Refining a minibinder against a DUF6924 domain protein

The target is a DUF6924 domain-containing protein from Actinomycetes, possibly just one domain of it.

Target sequence: MLDADETVPLVRTDFSDDAWATTCAQVALPRHFSEGDIRIATVEPADNAAYAGLTAAHLVTLVPADAEYAILLVADNATTESAEHHVLVVDLDDDDLDNRGRSFRATPSAIPEIETNLSLANVDWEHFADSAGDDGVVRPMLAEMTPGSVPPAAD

The site spans the target's strand and loop residues from Pro30 to Thr42, a helix and loop from Glu115 to Asp124, and nearby acidic residues. The binder is a 92-residue minibinder that begins without a reliable modelled pose.

Starting sequence: NKYVEKLKEILKERVERVAEEMSKVSKDEEAFKKFVRKLEKVANYLVKEFERILEAFPDASEEFIERILETMIEQFEKKAVKEVKKFLKKNN

Predicted structure:
Amino acid sequence: MLDADETVPLVRTDFSDDAWATTCAQVALPRHFSEGDIRIATVEPADNAAYAGLTAAHLVTLVPADAEYAILLVADNATTESAEHHVLVVDLDDDDLDNRGRSFRATPSAIPEIETNLSLANVDWEHFADSAGDDGVVRPMLAEMTPGSVPPAAD
Amino acid sequence: NKYVEKLKEILKERVERVAEEMSKVSKDEEAFKKFVRKLEKVANYLVKEFERILEAFPDASEEFIERILETMIEQFEKKAVKEVKKFLKKNN
């Protein structure tokens, strides 16, 4: 069973190398958008060998009924093999079961925007899913000033 | 953290105010309870995100912190407007 708290799980399913640590660091990196708009994905790594090789469909069955998060993130073999470490974003729609378990891939740099807006239900799933590039990967929609930059110093 | 407590108080008041306004026009008690719970979840999420930002930038200036606080409040207000519109449509 996955954790039921309000923090979106980033689940490790590929244990073949140490790309996981890089993926976690990139997802957690604060993203600075214009005019003091800083976002940090509210995400908790789930690094349990019991999840090795599990599909997104199987992981969805491990989500507790009282979980408050709206999506699940998966770092799988495709994450490990990709230069950008793109992760699988999985919809946990509990109003329309036909939508539950649908997914798209996104770069870690896009996760703060995606996680915030889907967790708050600010936009429909298709807002991000339809923005995927030709390779099917969703990348940041907001212009970022400097990835991982330190905020302005006190004046 | 005094800024985190400030955001909690502001968003709590905003939820209560919106709930009071919508209670005057609600015809479906269960839909109203679901609506209020939705706003409460939004507020709790934004407080959590704000806490994580403050933890990531422990040396941030008060000016920077106040701008982020304003951003959190703005995000709540945008979401509340959308939820009010959806609630009013369902209660036609």

All structures here are computed, and each edit's effect is inferred from how a model scores the interface, not from measurement. Every mutant is compared with the parent sequence, the best design so far. Residues belong to the binder unless marked as the target's.

What happens with Val42 to Leu, Tyr45 to Ser and Glu49 to Met, all in helix 2?

Prediction: Affinity is essentially unchanged, so the parent stays. Contacts do appear: Ser45 hydrogen bonds to target Glu44, Met49 rests on target Thr42, and Leu42 grazes the surface. They bring no overall gain.

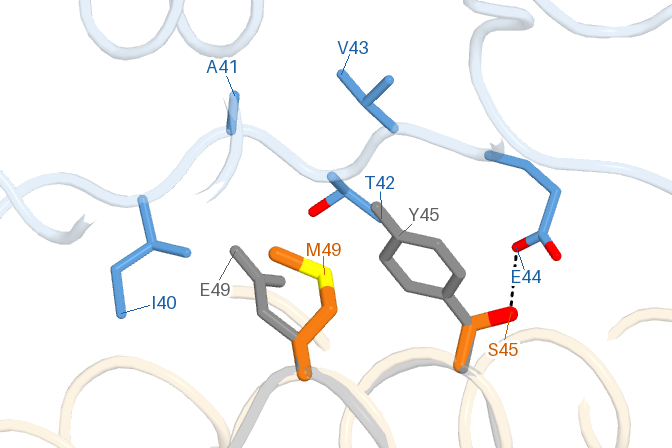
Tyr45 to Ser and Glu49 to Met near target Thr42 and Glu44, with the old binder overlaid on the new pose, old side chains gray, new ones orange and target residues blue. Here and below, any dashes link polar atoms that lie close in one sampled model; the text goes by what most predictions agree on, which may be fewer bonds.

How do Leu46 to Val, Lys48 to Arg and Lys82 to His fare?

Prediction: The mutant is inferior by the score. Neither it nor the parent docks reliably, so contacts cannot explain the drop.

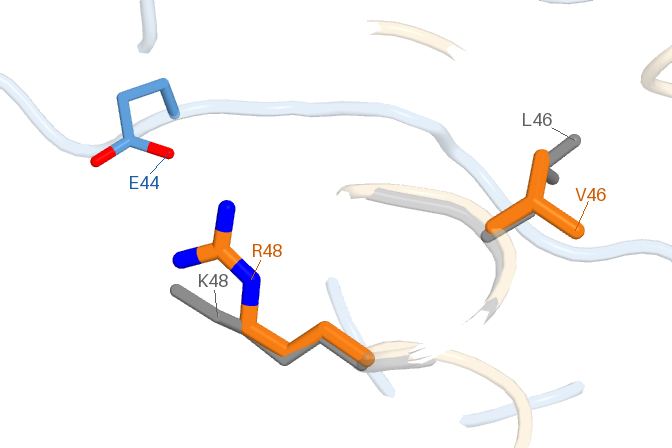
Lys48 to Arg and Leu46 to Val near target Glu44, with the old binder overlaid.

What about Tyr45 to Asn, Lys48 to Gln and Ser61 to Asn?

Prediction: These amides in helix 2 and the following loop are predicted to destabilize the complex. Again there is no trustworthy pose to interpret.

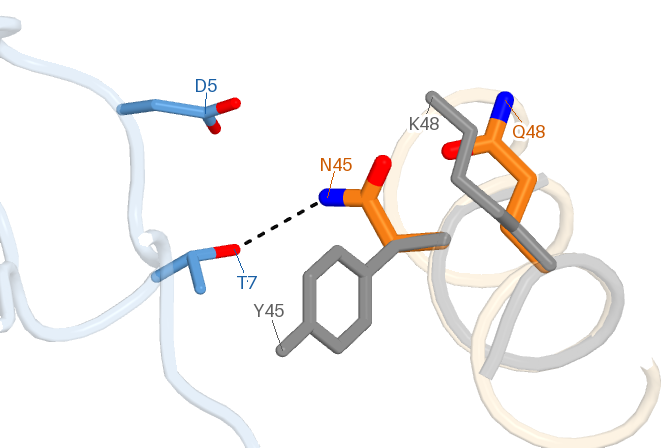
Tyr45 to Asn and Lys48 to Gln near target Asp5 and Thr7, with the old binder overlaid.

What does Glu49 to Asn do alone?

Prediction: The mutant is predicted to bind far more tightly and becomes the parent. The binder now settles into a pose, with Asn49 hydrogen bonding to target Thr42 and the backbone of target Ile40. A short, neutral amide can both donate and accept hydrogen bonds, which probably suits this spot better than a longer, charged glutamate.

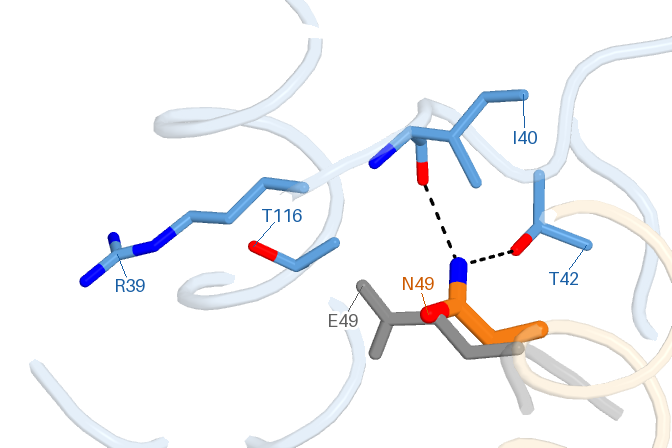
Glu49 to Asn with target Arg39, Ile40, Thr42 and Thr116.

What follows from Lys41 to Arg, Phe64 to Ser and Lys79 to Ser?

Prediction: Predicted affinity is higher, and all three edits are carried forward. Arg41 adds a salt bridge to the existing contact with target Glu68. In helix 3, Ser79 keeps a hydrogen bond to the target Leu120 backbone and trades one to target Ala121 for one to target Asn122. Ser64 gives up packing against target Ile38, while Thr71 gains a bond to the target Gly36 backbone. No single edit can be credited.

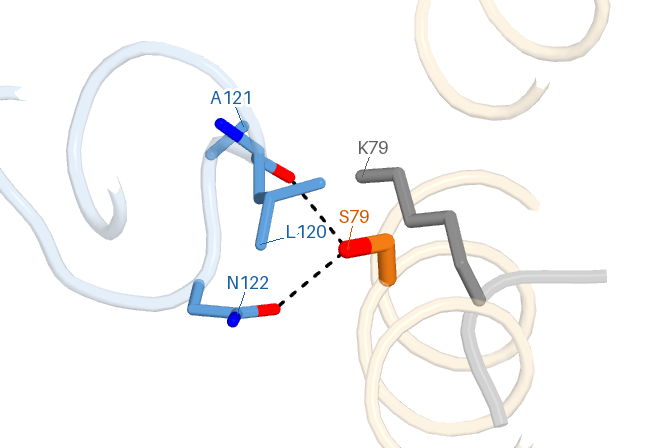
Lys79 to Ser with target Leu120, Ala121 and Asn122.

How does the complex respond to Arg52 to Met, Arg67 to His and Gln75 to Thr?

Prediction: Binding is predicted to be weaker. Met52 still lies against target Thr42 but loses the salt bridge to target Glu44 and a bond to the target Val43 backbone. His67 lets go of target Glu35, and the shorter Thr75 hardly reaches target Leu120. The losses may add up.

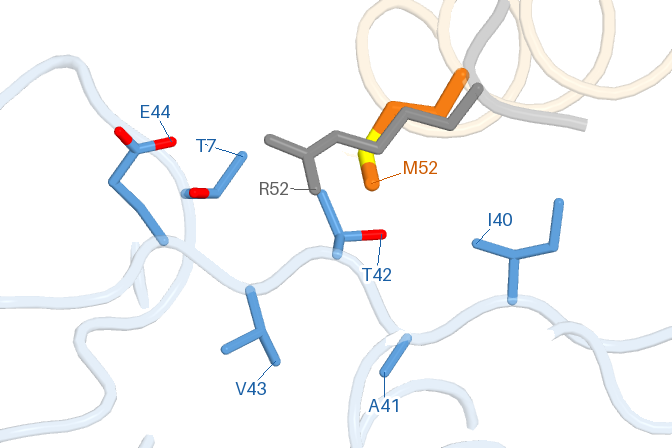
Arg52 to Met with target Thr42, Val43 and Glu44.

What comes of Val42 to Ile, Tyr45 to Phe and Asp59 to Gln?

Prediction: The score holds about level, and the parent stays. Phe45 loses tyrosine's hydrogen bonds but still covers target Thr42, Glu115, Thr116, Ser119 and Leu120. The ring may matter more than the hydroxyl, although Ile42's closer fit against target Leu120 could mask a loss. Gln59 only brushes target Ala154.

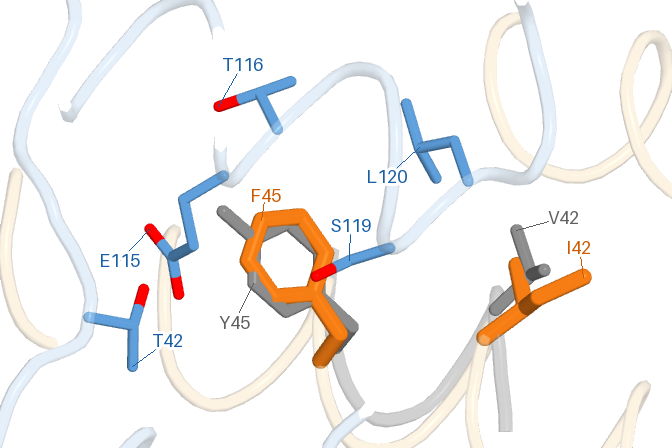
Tyr45 to Phe and Val42 to Ile with target Thr42, Glu115, Thr116 and Leu120.

What is the effect of Asn49 to Trp, Thr71 to Leu and Lys82 to Met?

Prediction: Together they are predicted to destabilize the complex severely. Bulky Trp49 lies against target Thr116 and Leu120, abandoning asparagine's hydrogen bonds. Leu71 loses the bond to target Gly36, and Met82 loses both the bond to target Asn122 and the salt bridge to target Asp124. Hydrophobic bulk seems a poor replacement for these polar links.

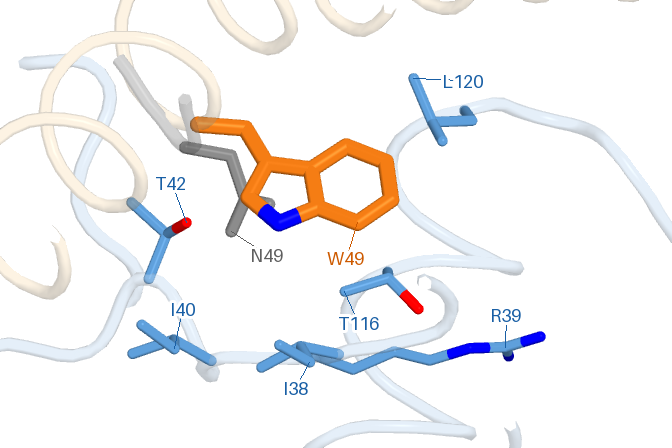
Asn49 to Trp with target Ile40, Thr42, Thr116 and Leu120.

And Tyr45 to Thr, Ala56 to Val and Asp59 to Glu?

Prediction: Predicted affinity is much lower. Of the ring's broad footprint, Thr45 retains only target Leu120, and Asn49 and Arg52 also lose hydrogen bonds to the target backbone. Val56 gains packing on target Ile40, while Glu59 makes no lasting contact. The missing ring is the likeliest cause.

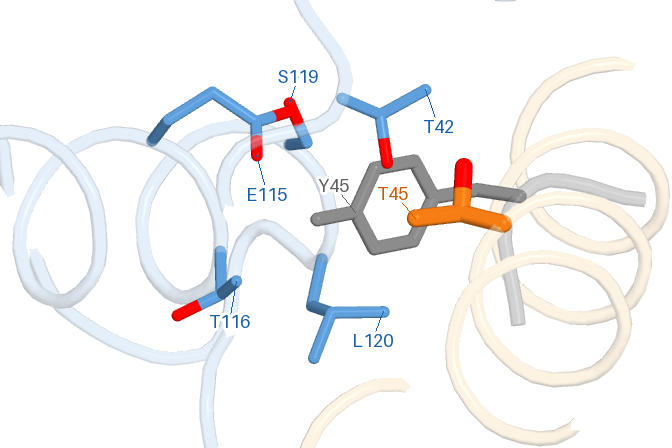
Tyr45 to Thr with target Thr42, Glu115, Thr116, Ser119 and Leu120.

Where do Phe57 to Tyr, Gln75 to Leu and Lys78 to Val lead?

Prediction: The mutant scores much like the parent, which is retained. In the loop, Tyr57 stays against target Pro30 and Ile38, exchanging target His32 for target Val150 and Pro151. Leu75 and Val78 preserve the packing on target Leu120 and Asn122, respectively.

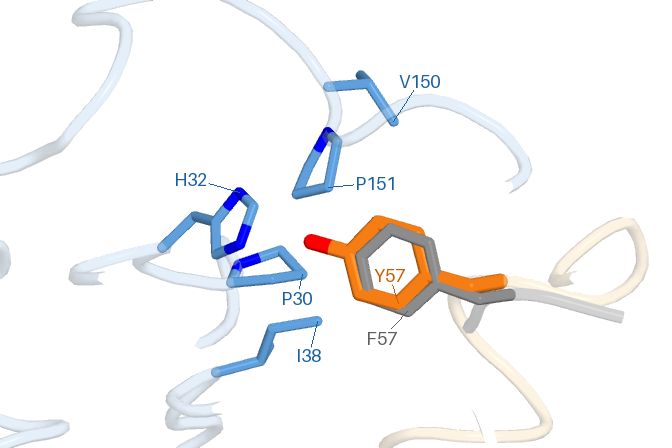
Phe57 to Tyr with target Pro30, His32, Ile38, Val150 and Pro151.

What happens with Asn49 to Asp, Ile53 to Ser and Arg67 to Leu?

Prediction: The mutant is predicted to bind more weakly. The pose shifts, and all three positions lose steady contact. Aspartate has asparagine's shape but lacks its hydrogen bond donor, and serine is probably too small and polar to replace Ile53 against target Ile38 and Ile40. Leu67 forfeits the salt bridge to target Glu35.

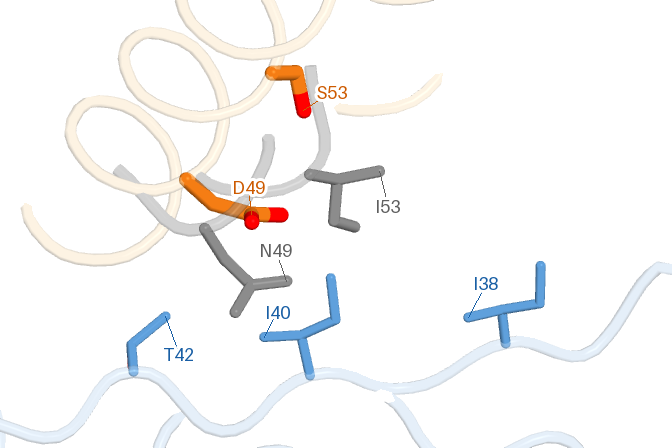
Asn49 to Asp and Ile53 to Ser with target Ile38, Ile40 and Thr42.

How do Tyr45 to Gln, Ile53 to Pro and Phe57 to Leu turn out?

Prediction: The mutant is far inferior by the score and no longer docks reliably. Both aromatic contacts and the isoleucine packing go at once, and proline may also distort helix 2. Their shares cannot be separated.

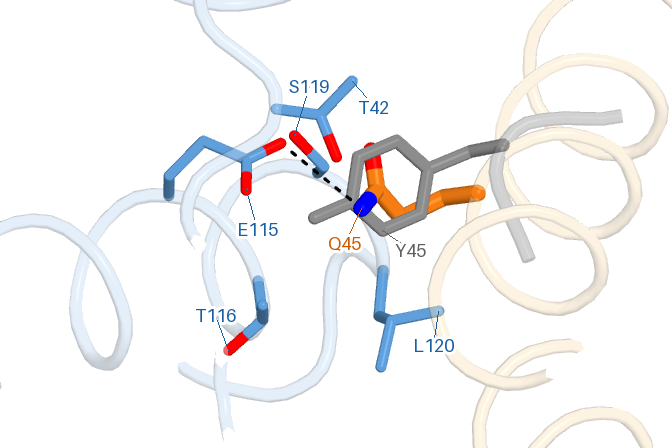
Tyr45 to Gln with target Thr42, Glu115, Thr116, Ser119 and Leu120.

What about Arg52 to Leu, Ala56 to Asp and Ser79 to Gly?

Prediction: Affinity barely moves, and the edits are not kept. Leu52 holds on to target Thr42 without arginine's polar links, suggesting those are dispensable. Asp56 sits against target Ile40, and Gly79 loses the bond to target Leu120 but bonds to target Asn122 through its backbone.

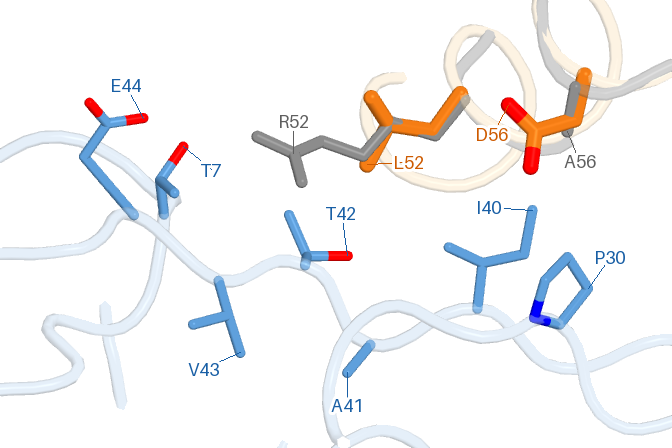
Arg52 to Leu and Ala56 to Asp with target Ile40, Thr42 and Glu44.

What does combining Arg52 to Leu, Phe57 to Tyr and Arg67 to Leu do?

Prediction: The combination is predicted to stabilize the complex and becomes the parent. Tyr57 keeps phenylalanine's contacts, adds target Val150 and Pro151, and hydrogen bonds to target His32 and the target Ser149 backbone. Leu52 and Leu67 shed salt bridges but stay against target Thr42 and Glu35, respectively. Each edit appeared earlier in a mutant that brought no gain, so context seems to matter.

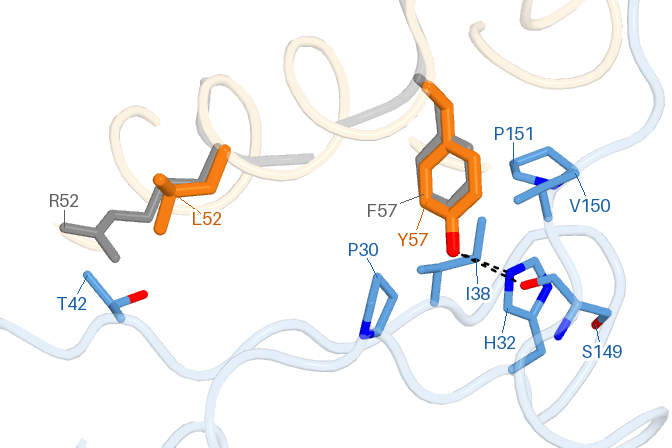
Phe57 to Tyr and Arg52 to Leu with target Pro30, His32, Thr42, Ser149 and Pro151.

What results from Val42 to Ala, Lys78 to Val and Lys82 to Arg?

Prediction: This mutant is predicted to bind more tightly and replaces the parent. Arg82 keeps lysine's links to target Asn122 and Asp124, adding a bond to the target Ala121 backbone and packing against target Val123. Its broad guanidinium group plausibly drives the gain, since Ala42 and Val78 make much the same contacts as before, but it is not tested alone.

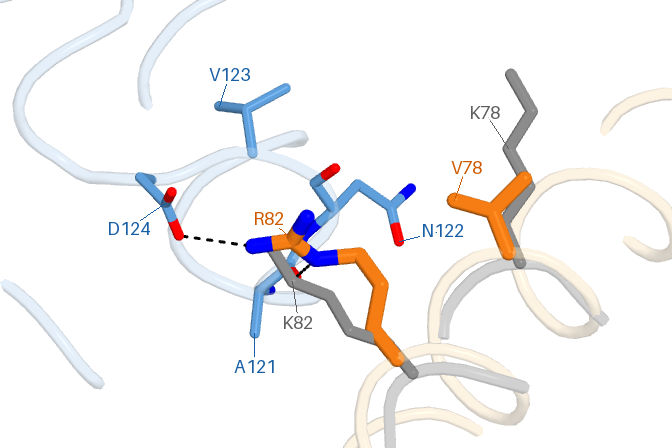
Lys82 to Arg and Lys78 to Val with target Ala121, Asn122, Val123 and Asp124.

What does Glu62 to Asp do?

Prediction: There is no appreciable change, and the parent stays. Neither side chain in helix 3 steadily contacts the target, and losing a backbone bond between Asp59 and target Ala154 has little apparent cost.

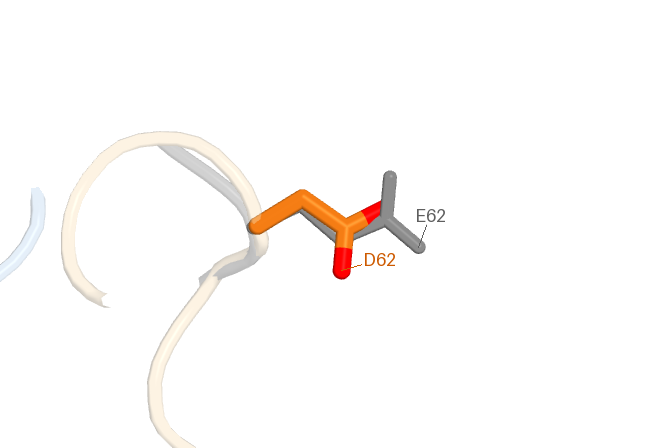
Glu62 to Asp, with no target residue close enough to draw.

The best design is the parent left by the Val42 to Ala, Lys78 to Val and Lys82 to Arg mutant. It also carries Arg41, Asn49, Leu52, Tyr57, Ser64, Leu67 and Ser79. It has a confidently modelled interface and is predicted to bind far more tightly than the start.

Final sequence: NKYVEKLKEILKERVERVAEEMSKVSKDEEAFKKFVRKLERAANYLVKNFELILEAYPDASEESIELILETMIEQFEVSAVREVKKFLKKNN

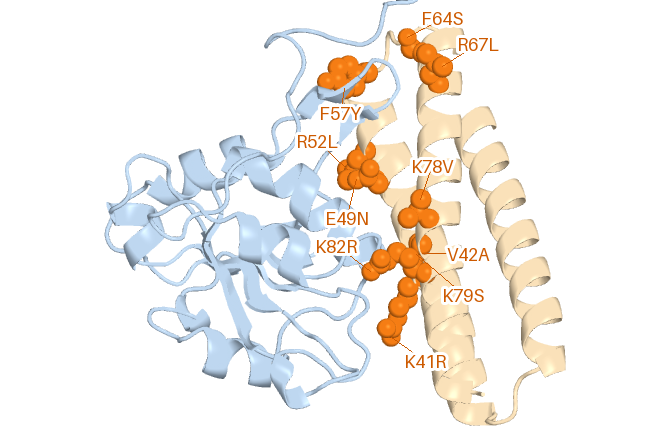
The final complex, target pale blue and binder pale orange, with side chains that differ from the start as orange spheres.

The predictions most clearly favor a small, neutral amide at binder position 49, bonding to target Ile40 and Thr42. Evidence elsewhere comes from grouped edits. It favors an aromatic ring at 45 over the target's Glu115 to Leu120 helix, a hydrophobic side chain at 53 against target Ile38 and Ile40, and tyrosine at 57 by target Pro30 and His32. Arg41 and Arg82 complement target Glu68 and Asp124, while Thr71 and Ser79 bond to the target backbone. Leucine serves at 52 and 67, so not every salt bridge is needed.

The predictions argue against acidic or bulky residues at 49, losing the ring at 45, serine or proline at 53, and replacing the polar links at 71 and 82 with hydrophobic side chains.